# Antibody substitutions against an HMG box domain-containing protein

The target is an HMG box domain-containing protein from Ditylenchus dipsaci.

Target sequence: MAKAAKKKVDAAGDSDSPKKAIKRVKKSKEGPKRAMSAYMYWFIENRPRIAESCSGPEVMKAAGAEWKTVEDKSKWEKLAADDKKRFQDESAS

Starting antibody Fv, with VH and VL each numbered sequentially: VH: EVKLLESGPGLVAPSESLSITCTISGFSVTENEVSWIRQPPGKGLEWLGVIFPSGKTRFNSLFKSRLSITRDNSKSQVFLEMDSLQTDDTAMYYCAKIDPFIGLDYWGQGTSVTVSS VL: EIVMTQSPKFMSTSIGDRVNITCKATQNVLYYFTWYQQKPGQSPQALIFLIYRRLTGVPARFTGSGSGTDFTLTINNVKSEDLADYFCLQDLLYPFTFGSGTKLEIK

Predicted starting complex, target first:
């Protein structure tokens, strides 16, 4: 539950996710913005370093591979959990 | 307070070289990426290149062979050099700080460069 | 390289109107998407980053929406001070690329 799935990290509303049964009534109008995943928080923070040695699509591959090797993800998981709570609170209003 | 200020030659003859200085205060050039961007008159923005905290650089391939970006850490200055200018290189030239979240978050005021005989 | 296709190129509108400006990317840019405003004689200023987050001081009538490859800047209740050029930027991959820009004018 707490660890955001890699597929949800894209924040693109990935439709191949198993959670398709959600009947969330979401208009195309403005709503609260989706929470970012732990991977996204980590990627944004680390992209400048990774981009020094890679270019183009290689940055995304290198980042994904490195994320899999990160042993302690707790910092970014906490950021994602806090953001998820913000999204839930804003959706309830 | 973050500030960037560009200083350049103003007028350059065709086929000559351009050198612009970006003078920076409020952040460290060895801890932040700095990019160069230009804007031809009445046109959109074109990203030219970046210098990373390590001192490595990366350039837009459309300009790669003509560009050099260097810096002087003790003076907090970043330099853009461009060779073989032609009239279509006439533009406002900017330096800007890169933020991991915002993108280009602080821009200089720009310096106008006209390429004319 | 990621191409950003921005439309419209020109927008003529009246004070109080609602305006939509779109950018489309040739591939997923994740959250690396920022809207800029450039008033005459000034350098660009960031308005909305991470697709939808307003910078401090940006009025709530500016909103960002979209995801992945399709993005919209909406200006509700246009005011005279909103007359500017607007640009999108992707900064996921080098080279960073901008939309071609939208000039917003009053009829």

All structures here are computed, and every statement about binding is a prediction drawn from a modelled interface, not a measurement.

## VH arginine 58 to lysine

Changing VH arginine 58 to lysine, in CDR-H2, is expected to make little difference. The substitution keeps the positive charge but trades a guanidinium group for a smaller amine. Neither the starting design nor the variant settles into a reliable pose, so there are no contacts to compare. The starting design remains the current lead.

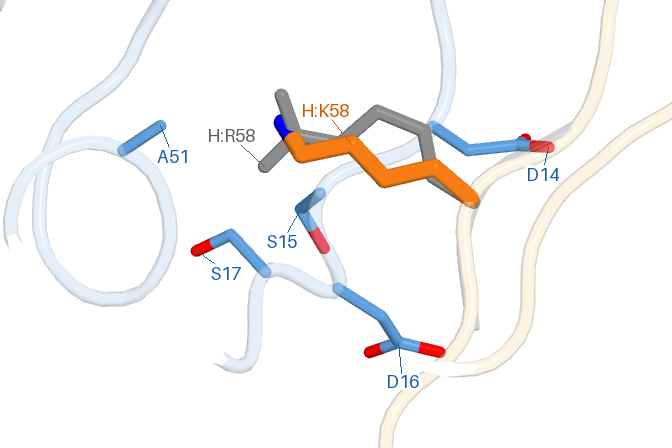
VH arginine 58 to lysine, with the old side chain in gray, the new one in orange, and target residues Asp14 to Ser17 and Ala51 in blue. These views use one predicted model apiece and draw its polar contacts as dashes; the text counts only contacts that most of the models share.

## VH lysine 56 to arginine and VL tyrosine 31 to phenylalanine

Together, VH lysine 56 to arginine and VL tyrosine 31 to phenylalanine leave predicted binding about where it was. Both are conservative, preserving a charge in CDR-H2 and an aromatic ring in CDR-L1. The antibody's placement on the target stays uncertain, and neither substitution is kept.

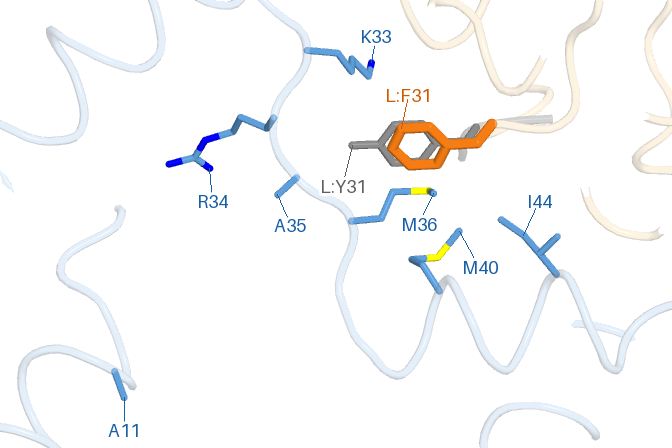
VL tyrosine 31 to phenylalanine, shown with target residues including Lys33, Arg34, Met36 and Met40.

## VL tyrosine 52 to aspartate

VL tyrosine 52 to aspartate is expected neither to help nor to hurt. Replacing a ring in CDR-L2 with a short acidic side chain is a substantial chemical change, but it yields no dependable pose and so says little about what this position needs. The current lead is unchanged.

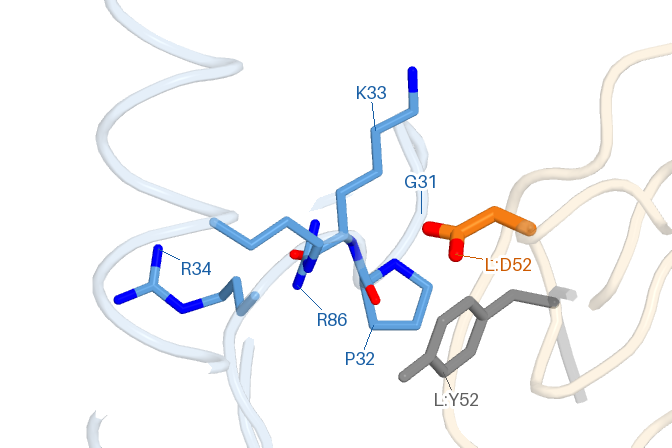
VL tyrosine 52 to aspartate, shown with target Gly31, Pro32, Lys33, Arg34 and Arg86.

## VH phenylalanine 101 to tyrosine

The substitution of VH phenylalanine 101 to tyrosine, in CDR-H3, is expected to help, and the variant becomes the current lead. Where the starting design had no well-defined pose, this one does. VH Tyr101 lies against target Tyr41, Ile44 and Glu45, along one face of a helix, and forms a hydrogen bond to Glu45.

Tyrosine differs from phenylalanine only by a hydroxyl. The likely advantage is that it can cover a nonpolar patch while also engaging the carboxylate at its edge, which may help fix the antibody's orientation.

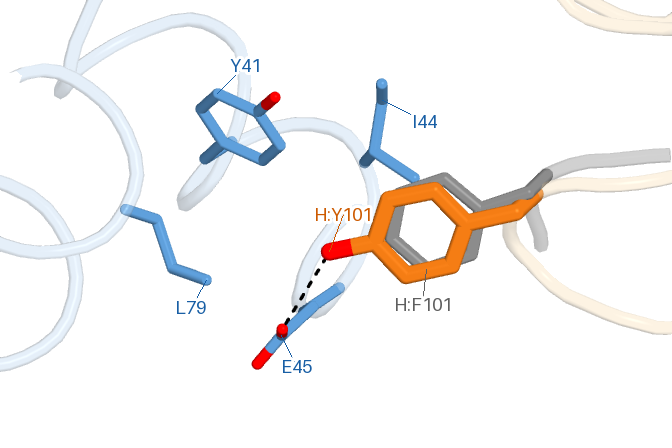
VH phenylalanine 101 to tyrosine, shown with target Tyr41, Ile44, Glu45 and Leu79.

## VH arginine 58 to leucine and VL arginine 53 to leucine

Combining VH arginine 58 to leucine with VL arginine 53 to leucine is expected to hurt, so both arginines stay. In the current lead, VH Arg58 donates hydrogen bonds to the backbone of target Ala51 and Cys54 and rests against Ser55. VL Arg53, in CDR-L2, hydrogen bonds to target Tyr41 and forms a salt bridge with Asp83.

A leucine side chain can make none of these polar interactions, and the variant no longer has a reliable pose. The arginines plausibly hold separate parts of the site, though changing them together leaves open which matters more.

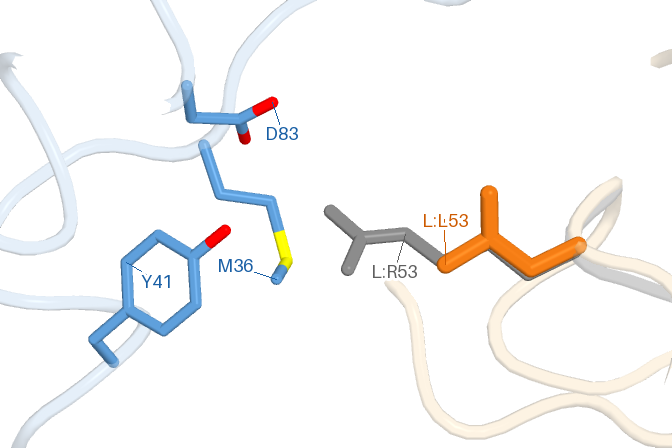
VL arginine 53 to leucine, overlaid on the preceding pose with target Met36, Tyr41 and Asp83.

## VL phenylalanine 33 to leucine

With VL phenylalanine 33 to leucine, the prediction is that the change helps, and this variant takes over as the current lead. Neither residue at this CDR-L1 position makes lasting contact with the target. The pose shifts, however: VL Leu50 comes to rest against target Ile44, while VH Glu33 loses its contact with target Pro48.

The effect appears indirect. A smaller hydrophobic side chain may let the neighbouring loops sit differently, bringing an aliphatic residue onto the nonpolar face of the target helix.

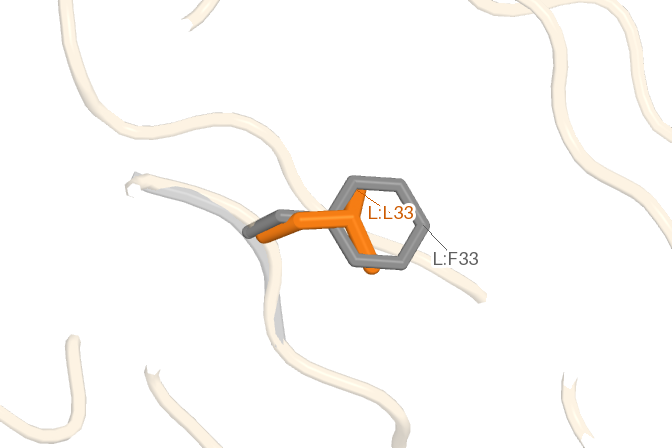
VL phenylalanine 33 to leucine, with no target residue close enough to be drawn.

## VL aspartate 91 to asparagine

VL aspartate 91 to asparagine, in CDR-L3, is expected to hurt and is not carried forward. Both residues hydrogen bond to target Arg47 through their own backbone, so that interaction survives although the pose moves. The substitution removes a negative charge near an arginine, but the current lead shows no salt bridge there to lose. The contacts do not explain the result.

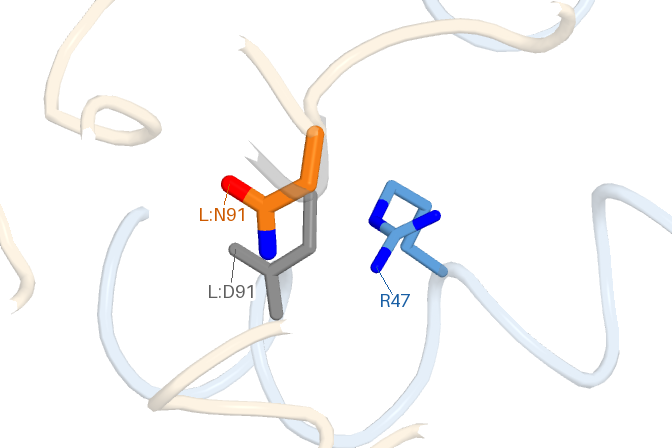
VL aspartate 91 to asparagine, shown with target Arg47.

## VL leucine 92 to tryptophan and VL tyrosine 94 to glutamine

Little net change is expected from VL leucine 92 to tryptophan paired with VL tyrosine 94 to glutamine, and the current lead stands. VL Leu92 contacts target Phe43, whereas the larger tryptophan also reaches across Arg47 and Met60. Both keep a backbone hydrogen bond to Arg47. VL Tyr94 only grazes target Arg47 and Ala51, and glutamine makes no persistent contact.

As the pose adjusts, VH Pro100 meets target Glu45, but VL Leu30 leaves Met40 and Met60, and VL Tyr52 loses its hydrogen bond to the backbone of Arg34. The gains and losses may simply cancel.

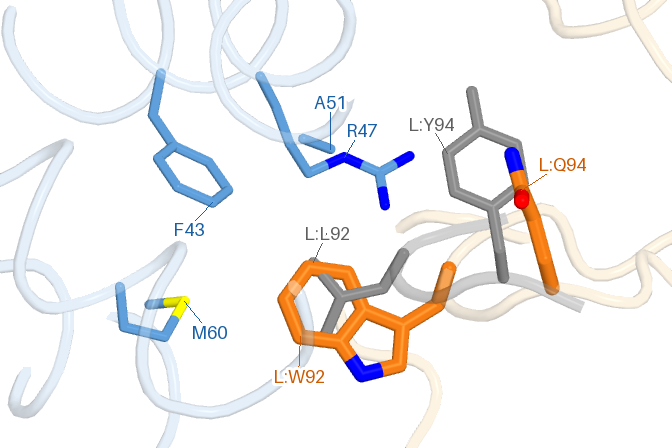
VL leucine 92 to tryptophan and VL tyrosine 94 to glutamine, shown with target Phe43, Arg47, Ala51 and Met60.

## VL tyrosine 32 to phenylalanine and VL leucine 93 to tyrosine

VL tyrosine 32 to phenylalanine and VL leucine 93 to tyrosine are jointly expected to help, and both enter the current lead. Their partners are unchanged: the ring at VL 32 sits against target Phe43, Ile44 and Arg47, and VL 93 against Gly56 in a target loop. With a shift in pose, VL Leu30 loses target Met40 and VL Tyr52 loses its bond to the Arg34 backbone.

These contacts offer no clear reason for the gain. Phenylalanine may suit its largely nonpolar surroundings by having no hydroxyl to bury, but neither substitution is tested alone.

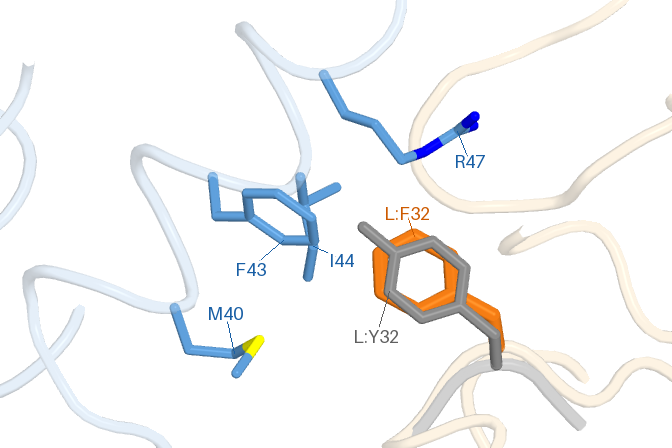
VL tyrosine 32 to phenylalanine, shown with target Met40, Phe43, Ile44 and Arg47.

## VH proline 53 to valine and VL tyrosine 93 to leucine

A variant carrying VH proline 53 to valine and VL tyrosine 93 to leucine is expected to help, and it becomes the current lead. VL 93 returns to its original residue and still lies against target Gly56, so that contact does not need a ring. In CDR-H2, valine merely brushes target Glu52, as proline did.

The differences appear elsewhere as the pose shifts. The backbone of VH Pro100 gains a hydrogen bond to target Arg47, while VH Glu33 moves close to the like charge of target Glu52. Removing proline's constraint may allow a better fit that outweighs this repulsion, but the credit belongs to the pair.

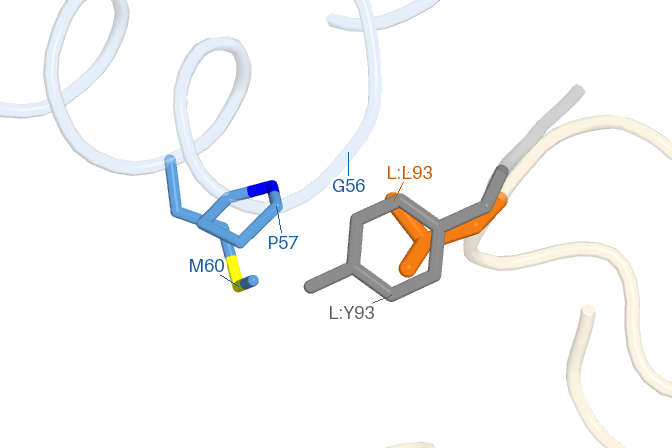
VL tyrosine 93 to leucine, shown with target Gly56, Pro57 and Met60.

## VL valine 29 to isoleucine and VL aspartate 91 to serine

Making VL valine 29 to isoleucine along with VL aspartate 91 to serine is expected to have little effect, and neither is retained. VL 29, in CDR-L1, has no stable target contact in either form. VL Asp91 by now forms a salt bridge as well as a backbone hydrogen bond with target Arg47, whereas serine makes only glancing contact.

In the shifted pose VH Pro100 also loses its bond to Arg47, but VL Leu92 gains a backbone hydrogen bond to that arginine and a contact with Met60. These may compensate. The salt bridge thus seems dispensable here, which cautions against blaming the earlier asparagine result on charge alone.

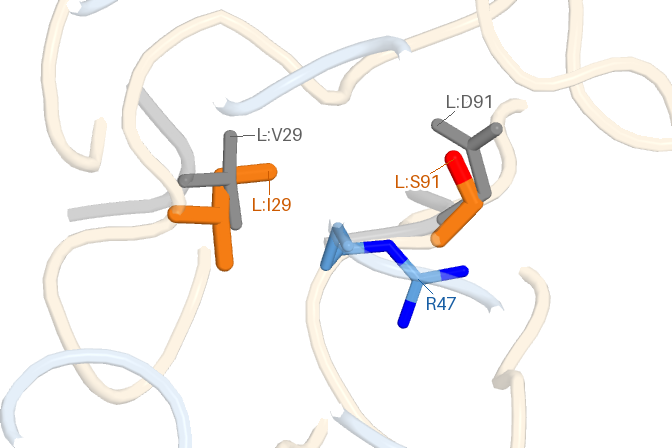
VL aspartate 91 to serine and VL valine 29 to isoleucine, shown with target Arg47.

## VL valine 29 to isoleucine

On its own, VL valine 29 to isoleucine is again expected to be neutral, and the current lead keeps valine. The pose moves, but the extra methylene group brings no sustained contact with the target. This makes it less likely that isoleucine was masking a penalty from serine in the preceding variant.

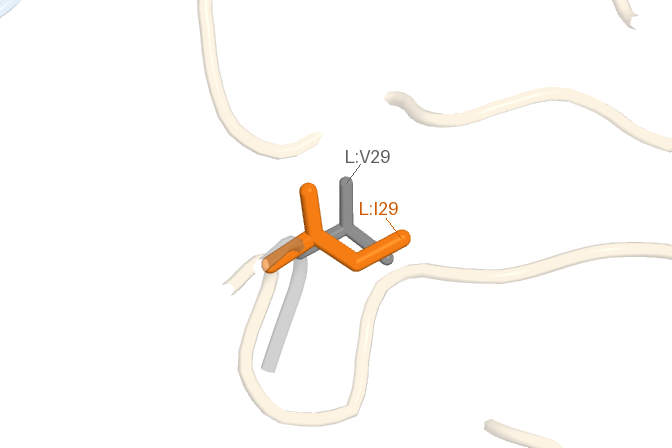
VL valine 29 to isoleucine, with no target residue near enough to appear.

## VH valine 53 to aspartate and VL arginine 54 to tryptophan

The pairing of VH valine 53 to aspartate with VL arginine 54 to tryptophan is expected to hurt and is set aside. Where valine lightly touched target Glu52, aspartate places a negative charge beside it. VL 54, in CDR-L2, holds no consistent target contact as either residue.

The pose shifts, and a backbone hydrogen bond to target Arg47 passes from VH Pro100 to VL Leu92, an exchange already seen in a neutral variant. Repulsion at Glu52 is therefore the more plausible cause, especially with VH Glu33 nearby, although an indirect effect of the tryptophan cannot be excluded.

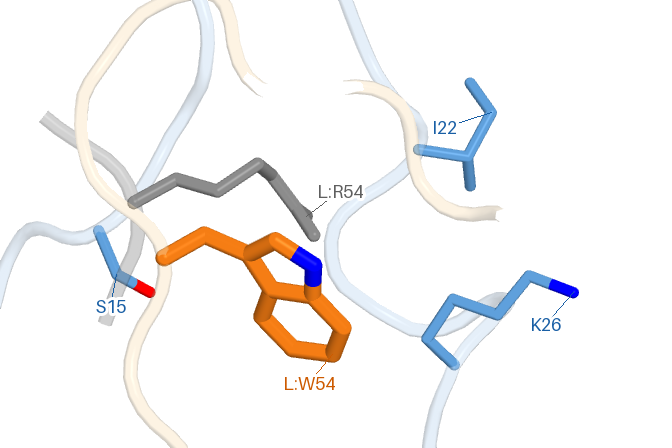
VL arginine 54 to tryptophan, shown with target Ser15, Ile22 and Lys26.

## VH phenylalanine 52 to leucine and VL phenylalanine 32 to leucine

Predicted binding holds roughly level with VH phenylalanine 52 to leucine and VL phenylalanine 32 to leucine, so the current lead keeps both rings. VH Leu52 still rests against target Glu52. VL Leu32 retains target Ile44 and Arg47 but no longer reaches Phe43.

In the altered pose, VL Leu50 leaves target Ile44 and VL Tyr94 leaves Ala51. Meanwhile the backbones of VH Val53 and VH Ser54 hydrogen bond to target Glu52, and VH Lys56 bonds to its backbone. New polar contacts from VH appear to offset the packing lost by VL.

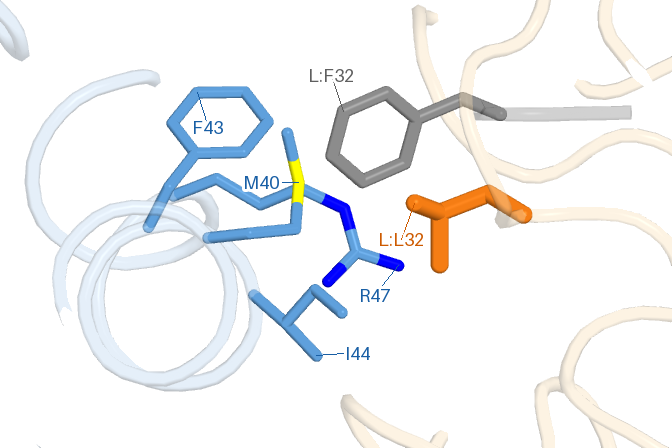
VL phenylalanine 32 to leucine, shown with target Met40, Phe43, Ile44 and Arg47.

## VH proline 100 to serine and VH tyrosine 101 to isoleucine

VH proline 100 to serine together with VH tyrosine 101 to isoleucine is expected to hurt greatly, and the variant is dropped. VH Pro100 lies against target Ile44 and Pro48, with a backbone hydrogen bond to Arg47. Serine touches Glu45 and Pro48 but loses Ile44 and that bond. VH Ile101 keeps only Ile44, giving up tyrosine's contacts with Tyr41 and Glu45, including the hydrogen bond.

The shifted pose separates VH Glu33 from target Glu52 and lets VH Arg58 bond to the Glu52 backbone, apparently to little avail. CDR-H3 probably loses both shape and polar complementarity to the helix, though the cost cannot be divided between the substitutions.

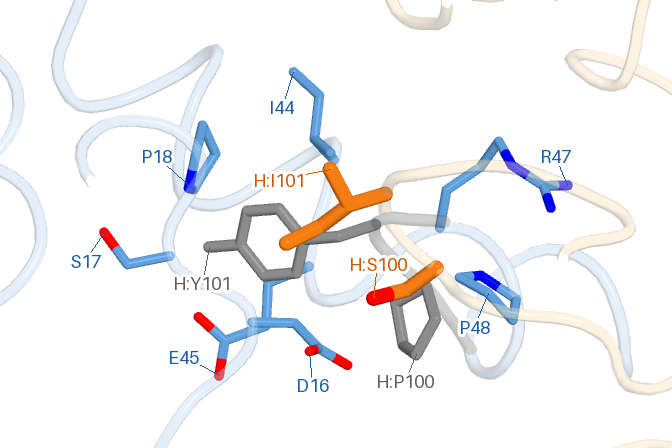
VH proline 100 to serine and VH tyrosine 101 to isoleucine, shown with target residues including Ile44, Glu45, Arg47 and Pro48.

## The resulting design

The best design overall is the lead established by VH proline 53 to valine and VL tyrosine 93 to leucine. It differs from the start in carrying VH Val53, VH Tyr101, VL Phe32 and VL Leu33. It has a confidently modelled interface and is predicted to bind far better than the starting design.

Final sequence: VH: EVKLLESGPGLVAPSESLSITCTISGFSVTENEVSWIRQPPGKGLEWLGVIFVSGKTRFNSLFKSRLSITRDNSKSQVFLEMDSLQTDDTAMYYCAKIDPYIGLDYWGQGTSVTVSS VL: EIVMTQSPKFMSTSIGDRVNITCKATQNVLYFLTWYQQKPGQSPQALIFLIYRRLTGVPARFTGSGSGTDFTLTINNVKSEDLADYFCLQDLLYPFTFGSGTKLEIK

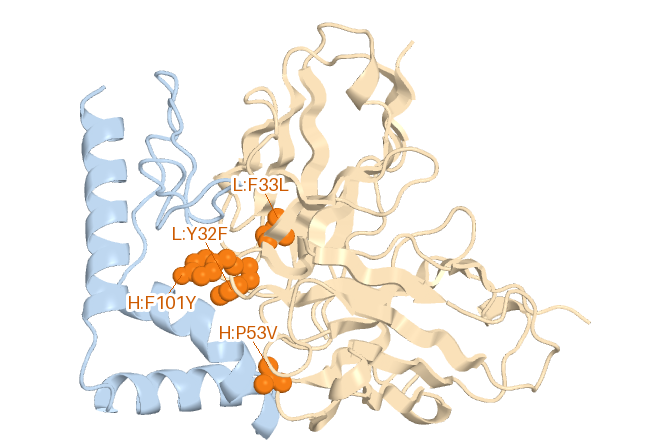
The whole final complex, with the target in pale blue, the antibody in pale orange, and side chains that differ from the start as orange spheres.

## What this target wants from a binder

The predictions favor covering the target helix from Met40 to Glu52, with nonpolar side chains gathered around Ile44. VH 101 has the clearest preference: a tyrosine that spans target Tyr41 and Ile44 and hydrogen bonds to Glu45. VH Pro100, VL Phe32 and VL Leu50 complete this cluster. Hydrophobic side chains at VL 30, 31 and 92 extend it over target Met60, Met36, Met40 and Phe43.

Around that patch, the predictions favor arginines at VL 53, facing target Tyr41 and Asp83, and at VH 58, facing the Ala51 backbone. Target Arg47 takes hydrogen bonds from the antibody backbone in more than one arrangement. Aspartate suits VL 91 beside it, and serine appears tolerated. Away from direct contact, leucine is preferred to phenylalanine at VL 33.

The models argue against replacing VH Pro100 and Tyr101 together, exchanging both arginines for leucine, or placing asparagine at VL 91. They also suggest, less firmly, avoiding further negative charge near target Glu52, which is better met by a neutral hydrogen-bond donor such as VH Ser54.